# Substitutions in a nanobody against CopC

An exposed methionine, flexible and hydrophobic, marks the site on copper resistance protein CopC where this nanobody (VHH) sits, beside a turn made of glycines. All complexes here are computer models, and the binding outcomes are predicted from them rather than measured.

Target sequence: MNAVTLKKTFNALLLSSSLLLAANVAYGHEDAPQAPQHAGLVSEAASGHNAELSLAGGMLMVYVRDHEGAPIDSAGAQGEVTLLNGSAKQVLPLAPSGANSLMAQGAYQAVAGSKAVLKLTLPGKSAELFRFVLP

Starting binder: EVQLVESGGGLVQPGRSLTLSCAASGFTVSDYIRGWYRQAPGKQRELVAAISSGGEQYADSVKGRFTISRDNAKNSIYLQMNSLRPEDTALYYCARVVPKGGFKAEEYWGQGTQVTVSS

Modelled complex:
């Protein structure tokens, strides 16, 4: 009796979680971020461009891709990442670092749960915003 | 076991040059980020130069004076430092960073090599 009850309750919770996740991801080509290619977090701008934020080893990297996941050349791009932790704010300029990547300059601190806002300006384009929550 | 060994530091006069080397051993997976960092007394550690599959990046303070390079056969990176200034005095580290999911990373650091620029 108890084992059957636990299985039914557990299955219902798993099914509910799966349905919620699937509903959010099921429309992913327009709303959900692309899969990471650099073990980072992916965010999508209104344009459909995707940015992947990777924070490792004191280096902050941004990788830029179109809505289909193809790399966008970062040459000539300008960018900055603003890190927000409560009232604390750090603004880190980015410089192109080859291919579709940009690298932050300077020292920073990233705390779990902090927010990051990327402002990216591709050559000849308007600035775009990408938002991240750091795990 | 992964080890990173820096060499080439020393005491030099302003305007002179040094070449730093970083040899890695025990590393069997391509790393994505290889770089030189420095920490001067009383300062935060800063990235000096990085090299990735897509290119090279320099801190503004060293552009035109420092050049990062690599020799994949020797699993090594180098930092050519020209026109050295007293402000370049620091402990210089090489690093390899292997990103993991969730913003975690395996970080491999050398013990550092001291560069002192003084008359």
């Amino acid at each position: 009796m108890n084992a059957v009850t636990l299985k039914k309750t557990f299955n219902a919770l798993l099914l509910s979680s799966s349905l919620l996740l699937a509903a959010n991801v099921a429309y992913g080509h327009e709303d959900a971020p692309q899969a990471p290619q650099h073990a980072g977090l992916v965010s999508e701008a209104a344009s459909g461009h995707n940015a992947e934020l990777s924070l490792a080893g004191g280096m902050l990297m941004v990788y830029v891709r179109d809505h289909e996941g193809a790399p966008i050349d970062s040459a000539g791009a300008q960018g900055e990442v603003t890190l927000l932790n409560g009232s604390a704010k750090q603004v880190l300029p980015l410089a192109p670092s080859g291919a579709n990547s940009l690298m932050a300059q300077g020292a920073y601190q990233a705390v779990a749960g902090s927010k990051a806002v990327l402002k990216l300006t591709l050559p000849g384009k308007s600035a775009e915003l990408f938002r991240f929550v750091l795990p | 076991e992964v080890q990173l060994v820096e060499s080439g530091g020393g005491l030099v006069q302003p305007g002179r040059s040094l070449t730093l080397s970083c040899a890695a051993s025990g590393f069997t997976v391509s790393d994505y980020i290889r770089g030189w960092y420095r920490q001067a007394p009383g300062k935060q550690r800063e990235l000096v130069a990085a090299i990735s599959s897509g290119g090279e990046q320099y801190a503004d303070s060293v552009k035109g004076r420092f050049t990062i390079s690599r020799d994949n056969a020797k699993n090594s990176i180098y930092l050519q430092m020209n026109s050295l200034r007293p402000e370049d005095t620091a402990l210089y580290y090489c690093a390899r960073v292997v990103p993991k999911g969730g913003f975690k990373a395996e970080e491999y650091w050398g013990q550092g090599t001291q560069v002192t620029v003084s008359s």

Numbering runs sequentially along each chain, without an antibody scheme. Initially, binder Ile33, Leu47 and Ala50 gather around target Met59, while binder Tyr37 hydrogen-bonds to the backbone of target Gly57. Each variant is made from and compared with the incumbent, the best design so far.

## P99F

Problem: What happens when phenylalanine replaces Pro99 in the binder's CDR3 loop?

Solution: P99F is predicted to weaken binding. Proline rests on target Ala56, whereas the variant has no reliable placement. The aromatic ring may be too large, or the loop may need proline's rigidity.

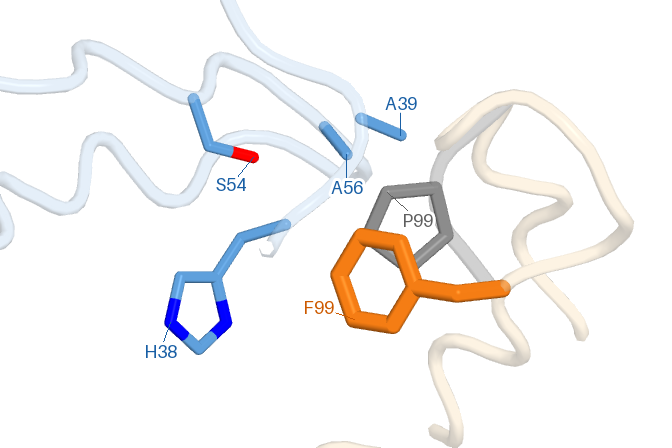
P99F overlaid on the incumbent's pose near target His38, Ala39, Ser54 and Ala56, with the old side chain gray, the new orange and target residues blue. These views use one predicted model apiece and draw its polar contacts as dashes; the discussion ignores those that don't recur across predictions.

## A105V

Problem: How does valine fare in place of CDR3 Ala105?

Solution: A105V is expected to reduce affinity. Alanine also lies against target Ala56. Valine's contacts are uncertain, but its branch may crowd a spot suited to a methyl group.

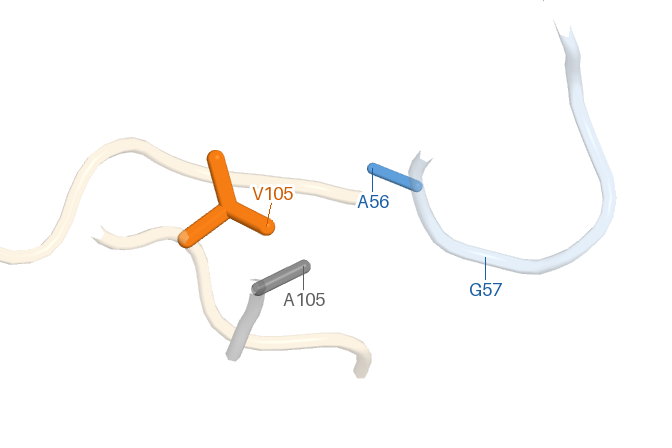
A105V overlaid near target Ala56 and Gly57.

## F103Y

Problem: What does adding a hydroxyl to CDR3 Phe103 do?

Solution: F103Y is predicted to be harmful. Phenylalanine nestles among target Gly40, Leu41, Leu53, Leu55, Leu134 and Pro135. Tyrosine cannot be placed with confidence; burying a polar group in this greasy patch is plausibly costly.

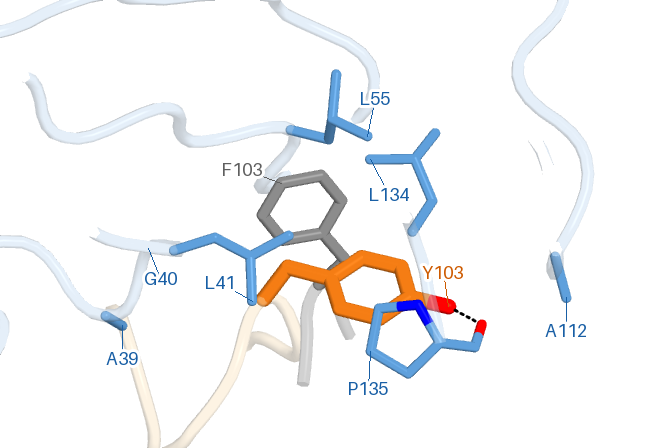
F103Y with target Leu41, Leu55, Leu134 and Pro135.

## P99W + F103M

Problem: What if CDR3 takes tryptophan at 99 and methionine at 103?

Solution: Weaker binding is predicted. The pair replaces both the proline on target Ala56 and the ring in the leucine-rich patch. No dependable pose emerges, and neither substitution can be blamed alone.

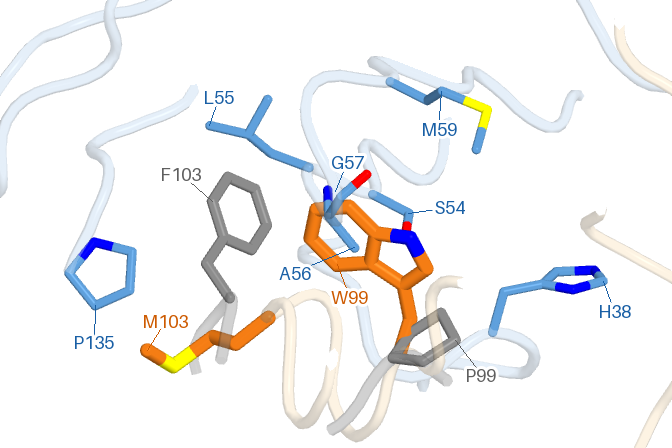
P99W + F103M overlaid near target His38, Leu55, Ala56 and Pro135.

## V97Y

Problem: How does tyrosine compare with valine at CDR3 position 97?

Solution: V97Y is predicted to weaken binding. Valine fits against target Ala56 and Gly57, small residues that allow a close approach. Tyrosine's position is unresolved, but it may need more room than this turn offers.

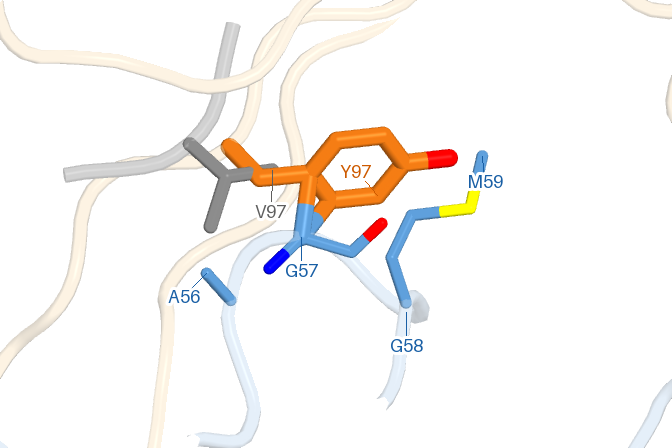
V97Y with target Ala56, Gly57, Gly58 and Met59.

## Y58H

Problem: What follows when histidine replaces Tyr58 in the binder's CDR2?

Solution: Y58H is predicted to be harmless, leaving affinity about the same. Tyrosine has no consistent target contact, and histidine only grazes target Gln105, suggesting a peripheral position. The backbone of binder Gly54 gains a hydrogen bond to target Ser101 without evident benefit, so the incumbent stays.

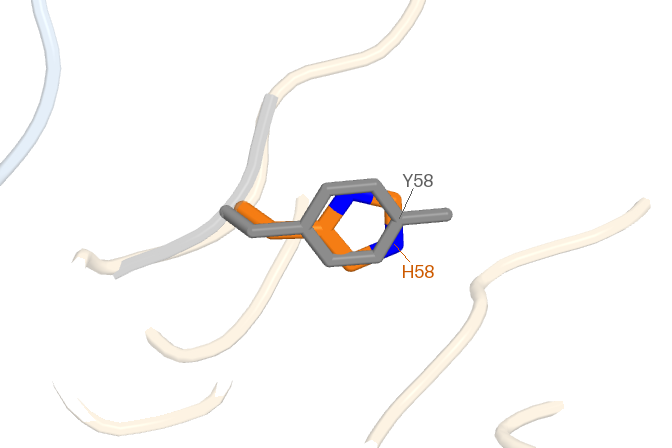
Y58H with the incumbent overlaid on the variant's pose and no target residue near enough to draw.

## Y58R + P99W

Problem: What comes of pairing arginine at CDR2 position 58 with tryptophan at CDR3 position 99?

Solution: The combination is expected to reduce affinity. Its binding geometry is uncertain. Because Tyr58 has no steady partner while Pro99 meets target Ala56, tryptophan is the likelier cause, though it is not tested alone.

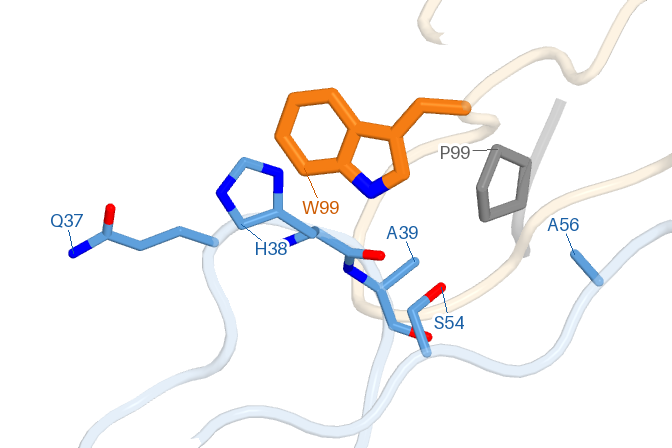
P99W overlaid near target Gln37, His38, Ala39 and Ala56.

## G102K

Problem: What is the effect of lysine in place of CDR3 Gly102?

Solution: G102K is predicted to be harmful. Glycine merely brushes target Ala39 and Pro135, and lysine has no trustworthy placement, so contacts explain little. The loop may require a bend that glycine makes easily.

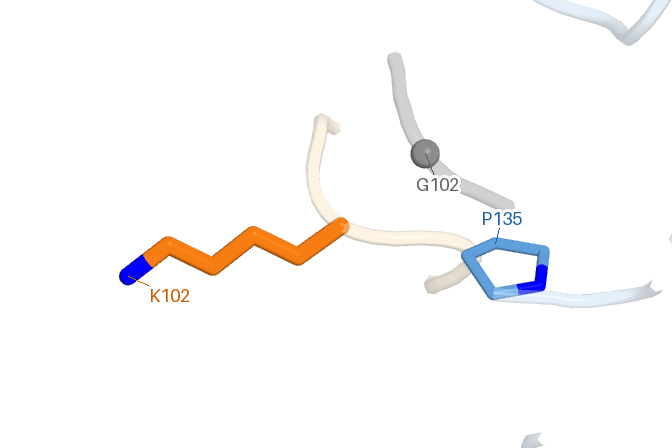
G102K overlaid near target Pro135.

## F103Y + E107L

Problem: How does CDR3 fare with tyrosine at 103 and leucine at 107?

Solution: Together they are predicted to weaken binding. Phe103 occupies the hydrophobic patch, whereas Glu107 hardly reaches target Gly57. The new contacts are unknown, but tyrosine was unfavorable alone and could account for the loss.

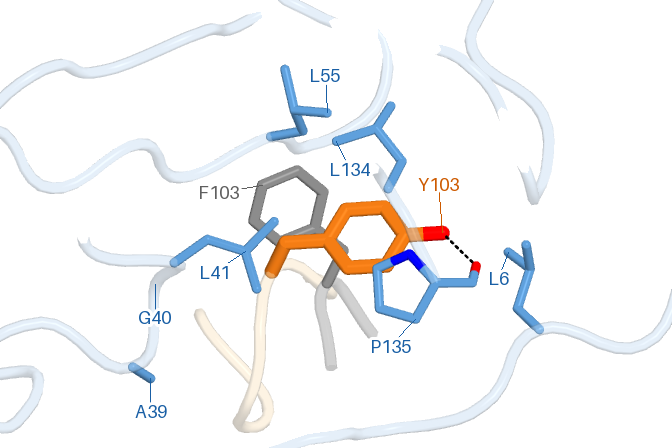
F103Y with target Ala39, Leu41, Leu55 and Leu134.

## Q57N

Problem: What happens when CDR2 Gln57 is shortened to asparagine?

Solution: Q57N is predicted to strengthen binding, and this variant becomes the incumbent. Glutamine leans on target Met103. Asparagine keeps that contact, adds packing against target Gln105, and hydrogen-bonds to the backbone of target Ala104 and Gly106. Being one methylene shorter probably aligns its amide with that backbone.

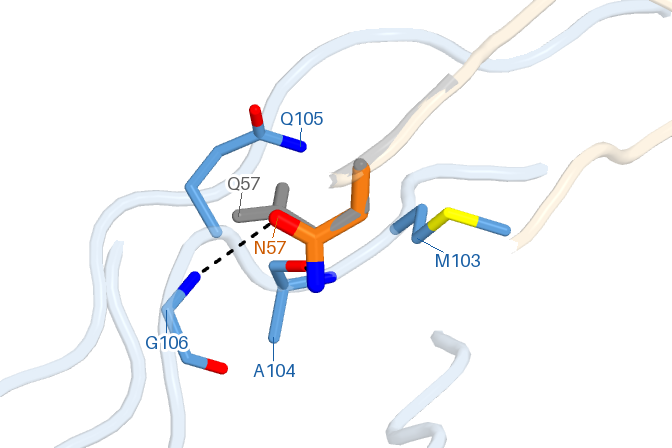
Q57N, with the earlier binder overlaid on the new pose, beside target Met103, Ala104, Gln105 and Gly106.

## V97Y with Asn57 present

Problem: With Asn57 carried forward, what does tyrosine do at binder position 97?

Solution: V97Y is expected to reduce affinity sharply. Valine still sits on target Ala56 and Gly57, and the variant again lacks a convincing pose, consistent with crowding at the turn.

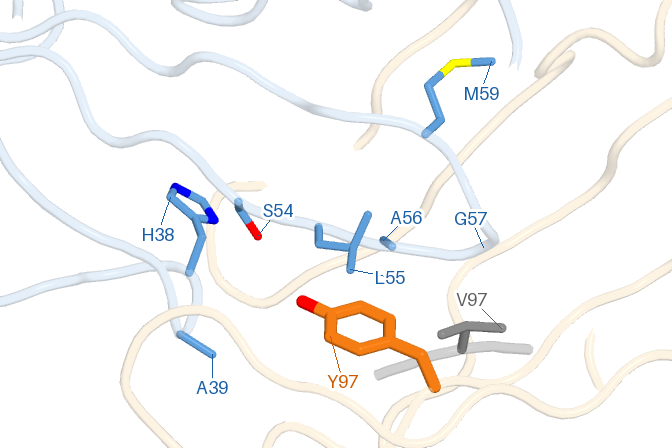
V97Y with target His38, Leu55, Ala56, Gly57 and Met59.

## G102S + F103I

Problem: What if CDR3 carries serine at 102 and isoleucine at 103?

Solution: Much weaker binding is predicted. In the incumbent, Gly102 skims target Pro135, and Phe103 presses on target Leu41, Leu55, Leu134 and Pro135. The variant's arrangement is unclear. Serine may restrict the loop, isoleucine may fit poorly, or both.

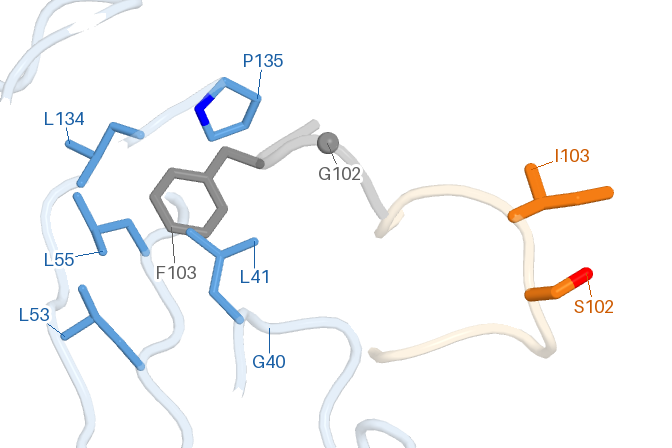
G102S + F103I overlaid near target Leu41, Leu55, Leu134 and Pro135.

## P99G

Problem: How does glycine serve in place of CDR3 Pro99?

Solution: P99G is predicted to be very harmful. It removes the ring that meets target Ala56, and no reliable complex results. Since larger and smaller replacements both lose, proline's particular shape or stiffness probably matters.

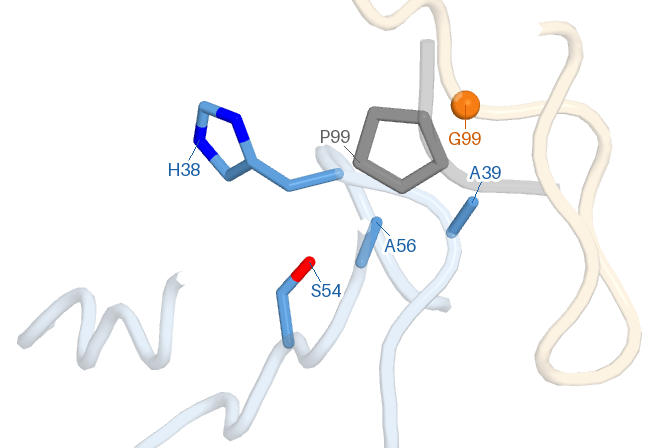
P99G overlaid near target His38, Ala39, Ser54 and Ala56.

## E56T + F103L

Problem: What results from threonine at CDR2 position 56 and leucine at CDR3 position 103?

Solution: The pair is expected to enhance affinity greatly, and both join Asn57 in the incumbent. Glu56 only lightly touches target Met103 and Gln105, whereas Thr56 hydrogen-bonds through its backbone to that glutamine. Leu103 keeps phenylalanine's contact with target Leu55 but trades Leu41, Leu134 and Pro135 for Ala110 and Val111. Binder Gly101 also gains a backbone-to-backbone hydrogen bond with target Ala39. The smaller hydrophobic side chain may let CDR3 settle differently, but neither substitution can be credited separately.

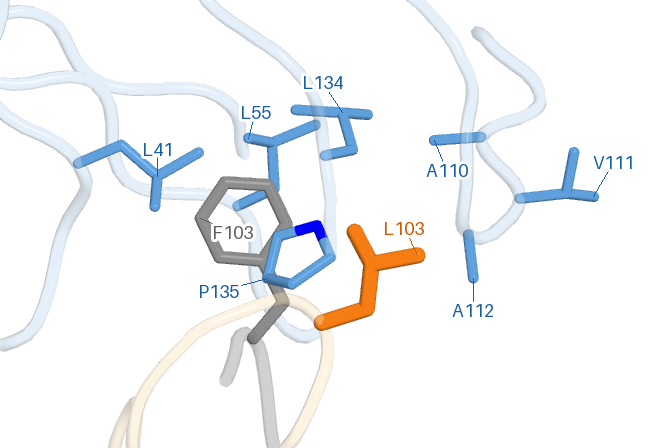
F103L with target Leu41, Leu55, Ala110, Val111 and Leu134.

## I51T + G102L

Problem: What happens with threonine at CDR2 position 51 and leucine at CDR3 position 102?

Solution: This variant is predicted to weaken binding severely. Ile51 makes glancing contact with target Met103, as Gly102 does with target Ala39, Leu55 and Pro135. Their replacements cannot be located confidently. Losing glycine may distort CDR3, though threonine could also disturb the binder's own packing.

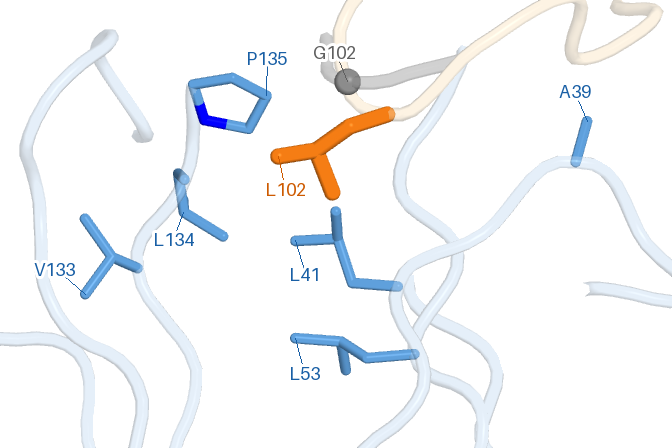
G102L overlaid near target Ala39, Leu41, Leu134 and Pro135.

## The resulting design

The best design overall carries E56T + Q57N + F103L. It is predicted to bind far more strongly than the start, with moderate confidence in the modeled interface.

Final binder: EVQLVESGGGLVQPGRSLTLSCAASGFTVSDYIRGWYRQAPGKQRELVAAISSGGTNYADSVKGRFTISRDNAKNSIYLQMNSLRPEDTALYYCARVVPKGGLKAEEYWGQGTQVTVSS

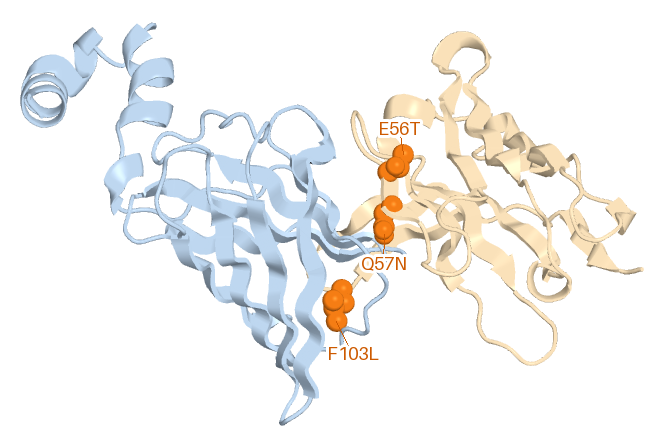
The whole final complex, with the target pale blue, the binder pale orange and side chains that differ from the start as orange spheres.

## What CopC wants from a binder

Against the target's Ala56 and adjoining glycine turn, the predictions favor compact binder residues: Val97, Pro99 and Ala105. Binder Tyr37 and Leu47 also hold this turn, while Arg34 and Ala50 cover target Met59, although no variant tests these four.

In CDR2, the models favor short polar residues that reach the target's backbone, most clearly Asn57 at target Ala104 and Gly106. Binder Ser52, Ser53 and Gly54 hydrogen-bond to target Ser97, and the backbone of Thr56 to target Gln105.

Near target Leu55, the preferred residue at binder position 103 is nonpolar, with leucine best when accompanied by Thr56. The predictions argue against tyrosine there, added bulk at 97 or 105, and replacing Pro99 or Gly102, which probably shape the loop.